The starting design was an antibody Fv modelled against a thiamin transporter membrane protein from Gammaproteobacteria, possibly just one domain of it. Its heavy chain (HC) and light chain (LC) sat across two helical stretches of the target and the loop between them.

Target sequence: MKLYRALCLVAALLGSAVWTQTAQAAEDPALDSATASAVVEQTVNLNQATSAELQLLKGVGPKTAEAIIAWREQEGPFQDVEQLLAIKGIGEKTLQAIRDRLTL

Starting design: VH: EVQLVQSGAEVKKPGSSVKVSCKASGGSSSAYSISWVRQAPGQGLEWMGVIMPFLDTINYAQKFQGRVTITADESTSTAYMELSSLRSEDTAVYYCARRDYSYYKESYPYWGQGTLVTVSS VL: NFMLTQPHSVSESPGKTVTISCTRSSGDIDDEFVQWYQQRPGSAPTTVIYEDDKRPSGVPDRFSGSIDSSSNSASLTISGLKTEDEADYYCQSKEYGPSYLVFGGGTKLTVL

Modelled complex:
């Protein structure tokens, strides 16, 4: 049986890995699990994320993402998320809004 | 639970300098800020500057740029504010205010008791 | 670069409610958190509201903070006024990001 995949726009949303545009042929535990698990909000690694990945964070635009990358290249890896307060464009409100999405 | 104890009152002559200390106890976060704020008699609160050691950041109010130096000694949990070229208008109570940034506890400023600096001839 | 404007004084009777305004002159009041400090005569300030609307442990629930984006202002509301609430009150915000603090001019609350 051939599984036909529609071209999935994976890069647009780095959410849960539910890649389905195909007709279900039988009980598919992966499909049931993905449907039941709900959408999981993606985390962003401050020390490894690209500019595009950083911009997925609410309140982080292109200039702020550049500043984050510049900071970690100049000062070394982030040791904790509160160091984002050094970044122009990231205030305490922005940090509070995004901190649950951040990893180091 | 954070307590800030400042150095005692000082009487200074015009043209001299003063250095006020602010020792913290009860705070354990490495992510914190210390602001220095003064209050002239009968007047409001005036921000002088801030130090955030975990960000390697010191910012001064433009009014005090060039006259104020803020430092911190993390080994003694003590911050310092030095104001030079004192004038009679610098007579005020000088406060330190510390905020610890922690995800798991209340994050609001605690204030020291204040240090009266009197500048008179 | 912005100022926070407060009324110079307000007064109200015990048991009543008072609201102290704090209006930001430029930029958005929502850009950063607003704190409120109480200062009794001869004493250091103490925090009564932080992060716009949160109370430190030990501050009575009759103290509340709010933000009004349409008027670009913050407010401190004190209900059930007591004579011990007579004090100066300051709002405080900061420039966006790791910038300097901005204080309002202060409001003297008299409880008659």
């Amino acid at each position: 049986m051939k599984l036909y995949r529609a071209l999935c726009l994976v890069a647009a949303l780095l959410g849960s890995a539910v890649w389905t545009q195909t007709a279900q042929a039988a009980e598919d535990p992966a499909l049931d699990s993905a449907t039941a698990s709900a959408v999981v909000e993606q985390t962003v690694n401050l020390n490894q994320a690209t500019s595009a990945e950083l911009q997925l964070l609410k309140g982080v635009g292109p200039k702020t993402a550049e500043a984050i990358i510049a900071w970690r290249e100049q000062e070394g890896p982030f040791q904790d998320v509160e160091q984002l307060l050094a970044i122009k464009g990231i205030g305490e409100k922005t940090l509070q809004a995004i901190r649950d999405r951040l990893t180091l | 639970e954070v307590q800030l104890v400042q150095s005692g009152a000082e009487v200074k002559k015009p043209g001299s300098s003063v250095k006020v200390s602010c020792k913290a106890s009860g705070g354990s976060s490495s992510a914190y800020s210390i602001s220095w704020v003064r209050q002239a008699p009968g007047q409001g609160l005036e921000w002088m500057g801030v130090i955030m050691p975990f960000l390697d950041t010191i910012n001064y109010a433009q009014k005090f740029q060039g006259r104020v130096t803020i430092t911190a000694d993390e080994s003694t949990s003590t911050a310092y504010m030095e104001l030079s070229s004192l004038r009679s208008e610098d007579t005020a109570v000088y406060y330190c205010a510390r905020r610890d940034y922690s995800y798991y506890k209340e994050s609001y400023p605690y204030w020291g008791q204040g240090t009266l600096v009197t500048v008179s001839s | 670069n912005f100022m926070l404007t407060q009324p110079h004084s307000v007064s109200e009777s015990p048991g009543k409610t008072v609201t102290i305004s704090c209006t930001r002159s430029s930029g958005d009041i929502d850009d950063e958190f607003v704190q409120w400090y109480q200062q009794r005569p001869g004493s250091a300030p103490t925090t009564v509201i932080y992060e716009d609307d949160k109370r430190p442990s030990g501050v009575p629930d009759r103290f509340s903070g709010s933000i009004d984006s349409s008027s670009n202002s913050a407010s401190l509301t004190i209900s059930g006024l007591k004579t011990e609430d007579e004090a100066d009150y300051y709002c405080q915000s900061k420039e966006y990001g790791p910038s300097y603090l901005v204080f309002g001019g202060g409001t003297k609350l008299t409880v008659l």

Numbering runs sequentially along each chain, and residues without an HC or LC label belong to the target. HC Ala31, HC Phe54 and HC Leu55 covered the first helix at Glu82, Gln83, Leu85 and Ala86. On the second, Glu92 formed salt bridges with HC Arg99 and LC Lys94 and lay against HC Tyr101 and LC Phe33, while Lys93 paired with LC Asp30 and LC Asp52.

Every structure and effect on binding described here was computed, not measured.

## Mutant 1: Two LC loops

The replacements were LC aspartate 31 to glutamate, LC phenylalanine 33 to leucine, LC lysine 94 to glutamine and LC proline 98 to serine. The aspartate had grazed Lys93, the phenylalanine had rested on Glu92, Lys93 and Gln96, the lysine had paired with Glu92, and the proline had touched Leu85.

Predicted binding was far weaker, with no reliable pose. Removing both a ring and a positive charge beside Glu92 may have been responsible.

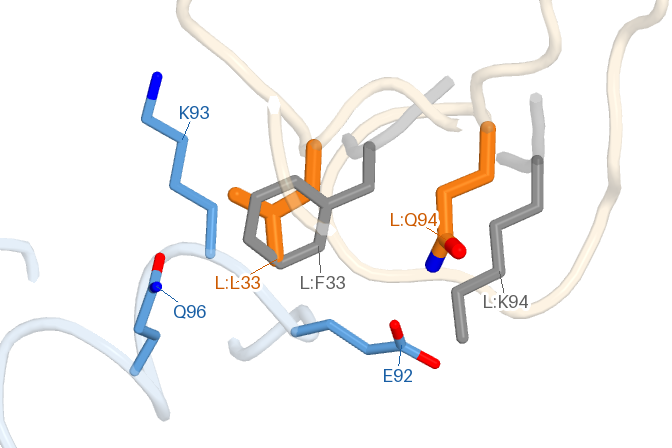
LC phenylalanine 33 to leucine and LC lysine 94 to glutamine, with old side chains in gray, new ones in orange, and target Glu92, Lys93 and Gln96 in blue. These views use one predicted model apiece and draw its polar contacts as dashes; the text counts only contacts that most of the models share.

## Mutant 2: Isoleucine and arginine

LC phenylalanine 33 to isoleucine changed the ring on the second helix, and LC proline 98 to arginine changed a contact with Leu85.

The pair was predicted to diminish binding sharply, and the binder's placement became uncertain. Branched isoleucine may substitute poorly for a flat ring, and charged arginine may not suit hydrophobic Leu85.

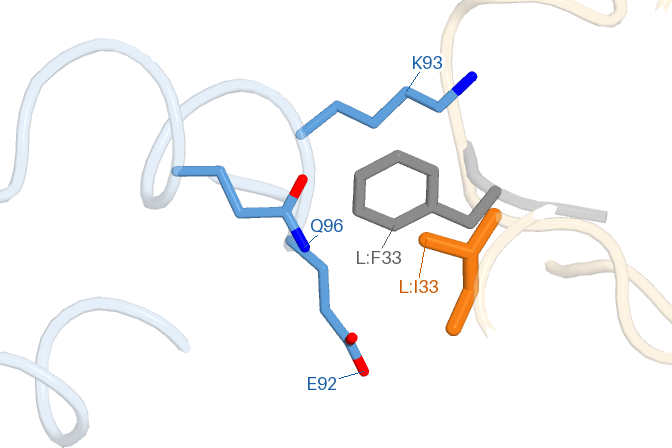
LC phenylalanine 33 to isoleucine, beside target Glu92, Lys93 and Gln96.

## Mutant 3: Across both helices

HC leucine 55 to methionine altered a contact with Gln83, Leu85 and Ala86. With it came LC glutamate 32 to valine, LC phenylalanine 33 to glutamine and LC glutamate 51 to threonine. The glutamates had hydrogen-bonded to the Glu92 backbone and to Gln96, respectively.

Predicted binding was reduced. No dependable pose emerged, though valine cannot make a side-chain hydrogen bond, and the missing ring may also have mattered.

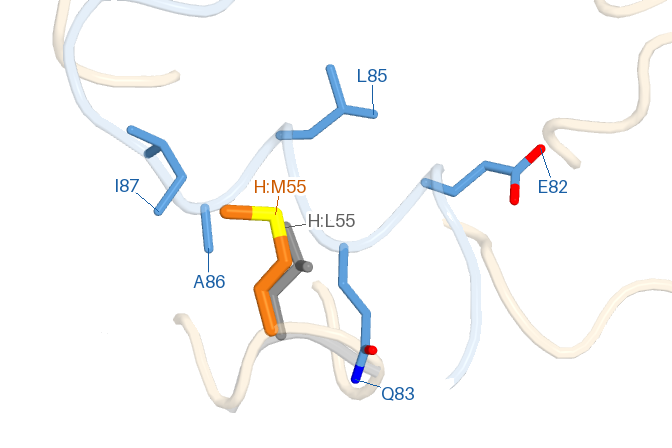
HC leucine 55 to methionine, overlaid on the earlier pose near target Gln83, Leu85 and Ala86.

## Mutant 4: Moving tyrosines

This mutant combined HC tyrosine 103 to glycine, LC phenylalanine 33 to tyrosine, LC tyrosine 96 to serine and LC proline 98 to glycine. HC Tyr103 had leaned on target Arg99, and LC Tyr96 had hydrogen-bonded to Thr94 and the Gly89 backbone.

Predicted binding was essentially unchanged, so the start remained the working design. LC Tyr33 still covered Glu92 and Lys93, but the three small residues made little or no contact, and LC Asp30 lost its salt bridge. Keeping an aromatic ring may have helped, although the contacts do not explain why those losses cost so little.

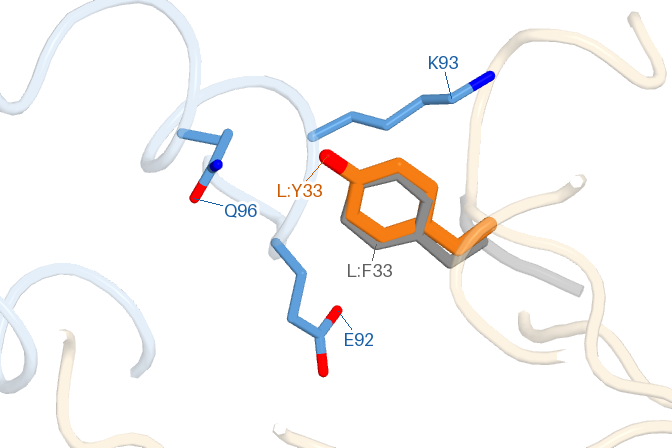
LC phenylalanine 33 to tyrosine, with target Glu92, Lys93 and Gln96.

## Mutant 5: Lysine and alanine

HC tyrosine 103 to lysine changed the residue resting on target Arg99, while LC aspartate 31 to alanine changed one that brushed Lys93.

Predicted binding was improved, and this became the working design. Both new residues kept those contacts, while LC Asp30 lost its salt bridge to Lys93. A more positive binder may suit the site's acidic residues, but neither replacement can be credited alone.

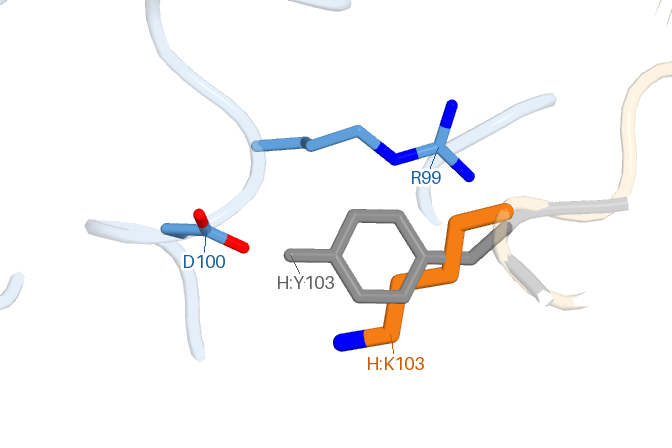
HC tyrosine 103 to lysine, near target Arg99 and Asp100.

## Mutant 6: Arginine and aspartate

Next came HC leucine 55 to arginine and LC glutamate 32 to aspartate. The leucine had nestled against Gln83, Leu85 and Ala86, and the glutamate had reached Gly91 and the Glu92 backbone.

Predicted binding was much weaker, leaving no trustworthy pose. Arginine may fit that largely nonpolar patch badly, and the shorter aspartate may fall short of the backbone.

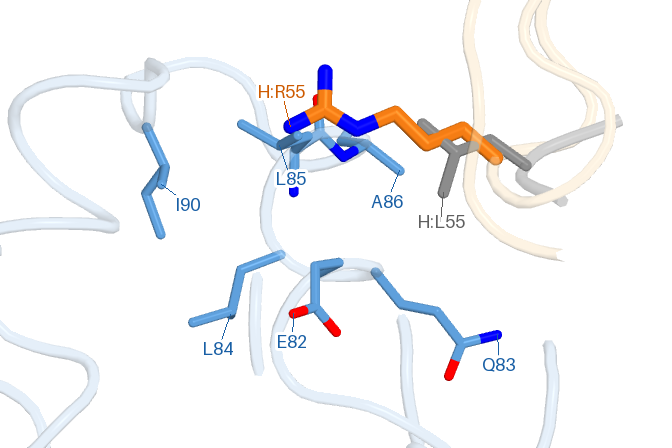
HC leucine 55 to arginine, overlaid on the earlier pose near target Gln83, Leu85 and Ala86.

## Mutant 7: The third HC loop

HC lysine 105 to alanine and HC serine 107 to lysine changed two residues with no consistent target contact.

Together they were predicted to boost binding, and both were carried forward. HC Lys107 sat near the similarly charged target Arg99, and HC Tyr101 lost its hydrogen bond to Glu92. Neither observation explains the gain.

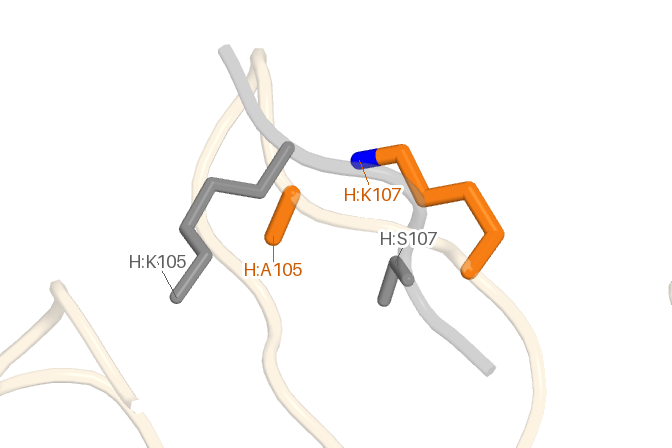
HC serine 107 to lysine and HC lysine 105 to alanine, with no target residue close enough to draw.

## Mutant 8: Around Glu92

HC arginine 99 to asparagine and LC lysine 94 to histidine changed both salt-bridge partners of Glu92. They came with LC phenylalanine 33 to glutamate, on the same helix, and LC glycine 97 to isoleucine, at a position skimming Leu85, Ile87 and Ile90.

Predicted binding was greatly reduced, and the complex could not be modelled with confidence. Taking two positive charges away from Glu92 while adding a negative one probably made its surroundings unfavorable.

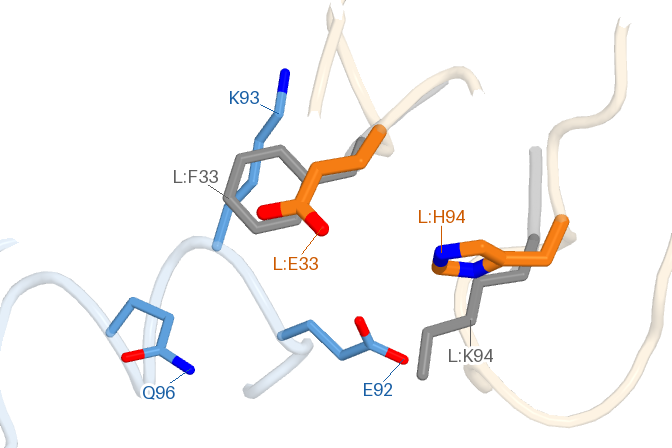
LC phenylalanine 33 to glutamate and LC lysine 94 to histidine, with target Glu92, Lys93 and Gln96.

## Mutant 9: Threonine and proline

HC isoleucine 58 to threonine, at a position without stable target contact, accompanied LC phenylalanine 33 to proline, where the ring had spanned Glu92, Lys93 and Gln96.

This combination was predicted to diminish binding severely. LC Pro33 touched Glu92 and Lys93 but missed Gln96, LC Glu32 now sat near the negative Glu92, and HC Thr58 stayed out of contact. The lost aromatic surface is a likely cause, though proline also constrains the backbone and the threonine could have acted indirectly.

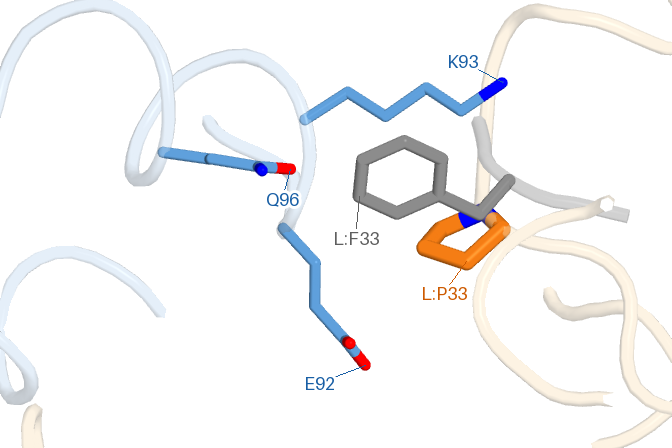
LC phenylalanine 33 to proline, against target Glu92, Lys93 and Gln96.

## Mutant 10: Three loops

The replacements were HC alanine 31 to serine, HC lysine 103 to tyrosine, HC tyrosine 108 to arginine and LC tyrosine 96 to aspartate. The alanine had touched Glu82, the lysine had by now paired with Asp100, and LC Tyr96 had rested on Gly89. HC Tyr108 had no regular partner.

Predicted binding was about the same, and the working design stood. HC Ser31 and LC Asp96 kept the old contacts, and HC Arg108 gained none. HC Tyr103 lay on target Arg99 and hydrogen-bonded to Asp100 and, through its backbone, Glu82, perhaps offsetting the lost salt bridge.

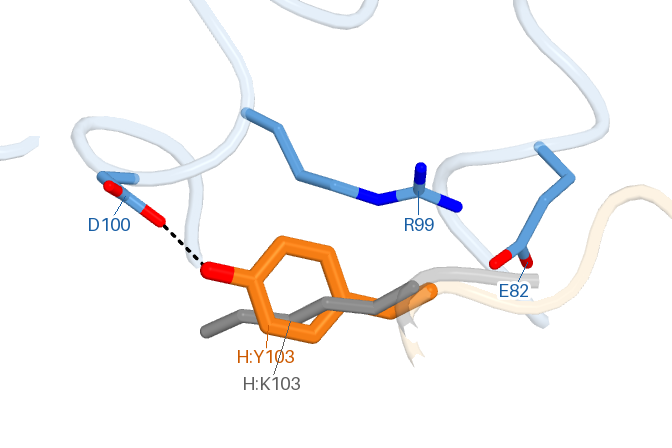
HC lysine 103 to tyrosine, among target Glu82, Arg99 and Asp100.

## Mutant 11: Along the second helix

HC tyrosine 101 to asparagine changed a ring lying on Leu85 and Glu92. Alongside were LC aspartate 30 to tryptophan, LC phenylalanine 33 to glutamate and LC glutamate 51 to threonine, all at positions touching Lys93 or Gln96.

Predicted binding was far weaker, and no clear pose was found. Both rings flanking Glu92 were gone, which plausibly removed important packing.

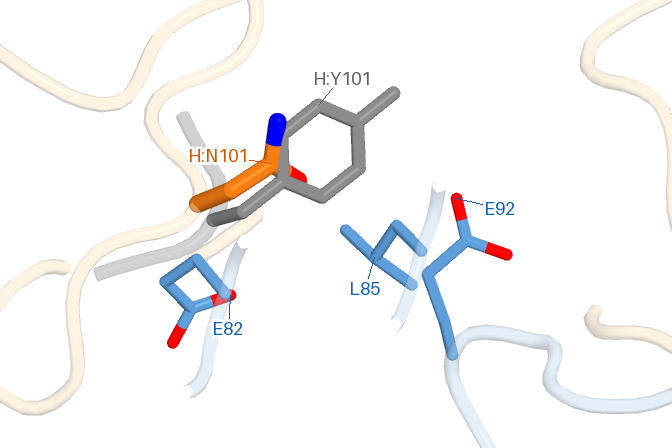
HC tyrosine 101 to asparagine, with target Glu82, Leu85 and Glu92.

## Mutant 12: Two shorter side chains

HC tyrosine 101 to threonine was paired with LC glutamate 51 to aspartate. The tyrosine had spanned Leu85 and Glu92, its backbone bonding to target Arg99, while the glutamate had only grazed Gln96.

Predicted binding was sharply reduced. HC Thr101 retained only Leu85, and LC Asp51 made no lasting contact. Threonine is probably too small to bridge the helices, although the aspartate may have contributed.

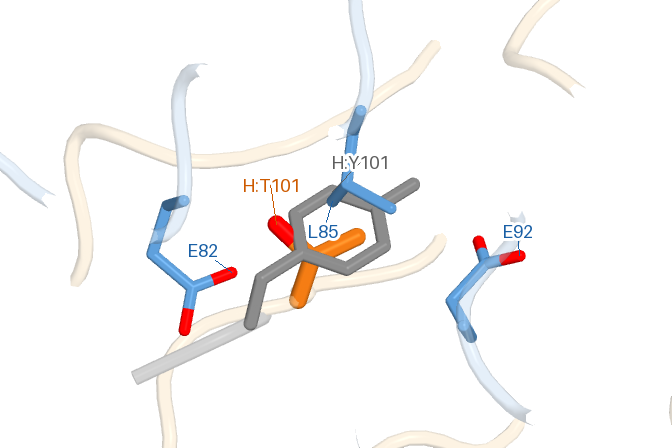
HC tyrosine 101 to threonine, near target Glu82, Leu85 and Glu92.

## Mutant 13: One base for another

HC arginine 99 to lysine changed a residue that both lay against Glu92 and formed a salt bridge with it. HC serine 30 to lysine, HC proline 109 to alanine and LC aspartate 28 to serine involved positions with no persistent contact.

Predicted binding was stronger, and all four entered the working design. HC Lys99 kept the salt bridge without the packing, and the others remained out of contact. The contacts offer no clear explanation, though loop shape or overall charge could have played a part.

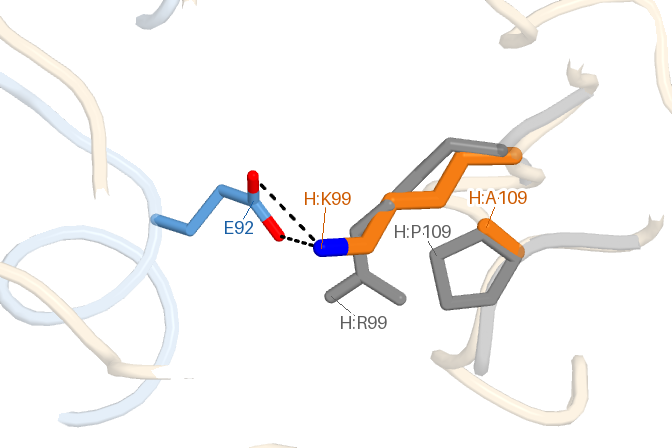
HC arginine 99 to lysine and HC proline 109 to alanine, with target Glu92.

## Mutant 14: Two LC aspartates

LC alanine 31 to aspartate restored the starting residue at a spot brushing Lys93. LC glutamate 95 to aspartate shortened a side chain with no steady partner.

Predicted binding was effectively unchanged, and neither was kept. Their contacts stayed as before, suggesting that these peripheral positions have some latitude.

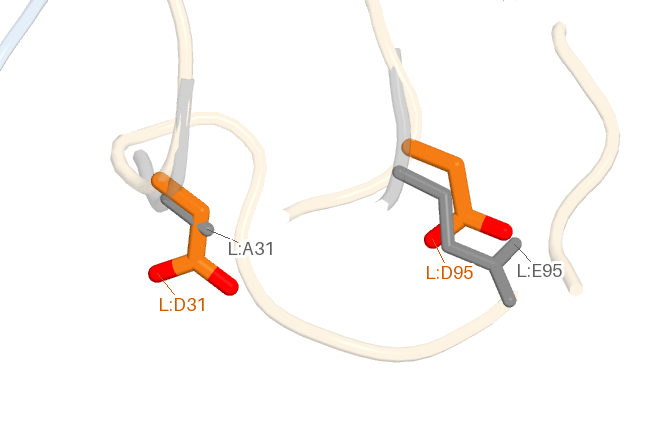
LC alanine 31 to aspartate and LC glutamate 95 to aspartate, with no target residue near enough to show.

## Mutant 15: Small polar residues

This mutant joined HC tyrosine 101 to threonine, HC serine 102 to aspartate, LC aspartate 30 to serine and LC tyrosine 96 to serine. HC Tyr101 had bridged Leu85 and Glu92, and HC Ser102 had skimmed target Glu82 and Arg99. The LC Asp30 backbone had bonded to Lys93, and LC Tyr96 had covered Gly89, Ile90 and Gly91.

The set was predicted to diminish binding greatly. HC Thr101 kept only its backbone bond to target Arg99, and LC Ser96 reached only Gly89. LC Pro98 gained contact with Ala86, but LC Lys94 lost its salt bridge and LC Glu32 its bond to the Lys93 backbone. As in mutant 12, losing HC Tyr101 may have loosened the hold on Glu92.

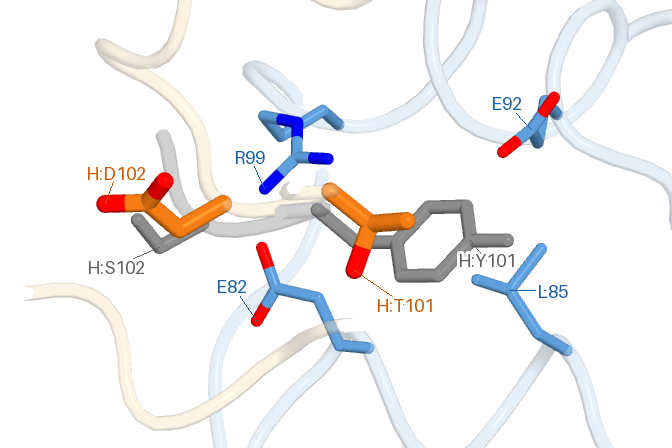
HC tyrosine 101 to threonine and HC serine 102 to aspartate, with target Glu82, Leu85, Glu92 and Arg99.

## What the predictions favor

The best design was mutant 13, which also carried the replacements from mutants 5 and 7. Its predicted binding was far stronger than the starting design's, and its interface was modelled with moderate confidence.

Final design: VH: EVQLVQSGAEVKKPGSSVKVSCKASGGSSKAYSISWVRQAPGQGLEWMGVIMPFLDTINYAQKFQGRVTITADESTSTAYMELSSLRSEDTAVYYCARKDYSKYAEKYAYWGQGTLVTVSS VL: NFMLTQPHSVSESPGKTVTISCTRSSGSIDAEFVQWYQQRPGSAPTTVIYEDDKRPSGVPDRFSGSIDSSSNSASLTISGLKTEDEADYYCQSKEYGPSYLVFGGGTKLTVL

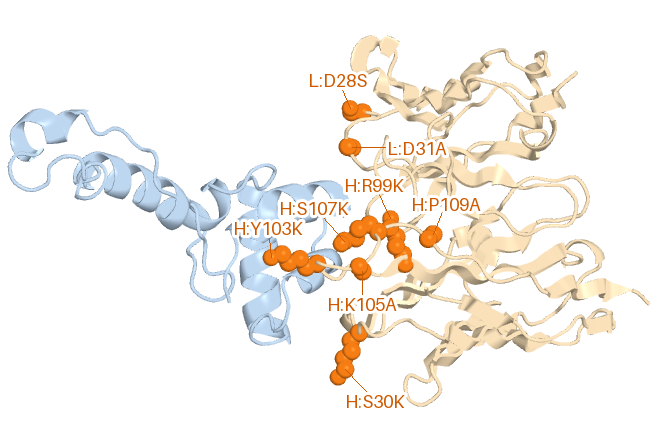
The whole final complex, with the target pale blue, the binder pale orange and side chains that differ from the start as orange spheres.

The predictions favor surrounding Glu92 with positive side chains at HC 99 and LC 94 and aromatic rings at HC 101 and LC 33. Every mutant that gave up either ring had weaker predicted binding, although no replacement was tested alone.

Around that core, the favored design kept hydrophobic HC Phe54 and HC Leu55 on the first helix, LC Glu32 within reach of the target backbone, and acidic LC Asp52 beside Lys93. HC 103 accommodated lysine or tyrosine near Asp100, and LC 31 and LC 96 also allowed some variety. The predictions argue against nonaromatic residues at the two ring positions, against stripping positive charge from around Glu92 and, more tentatively, against changing HC Leu55 or shortening LC Glu32.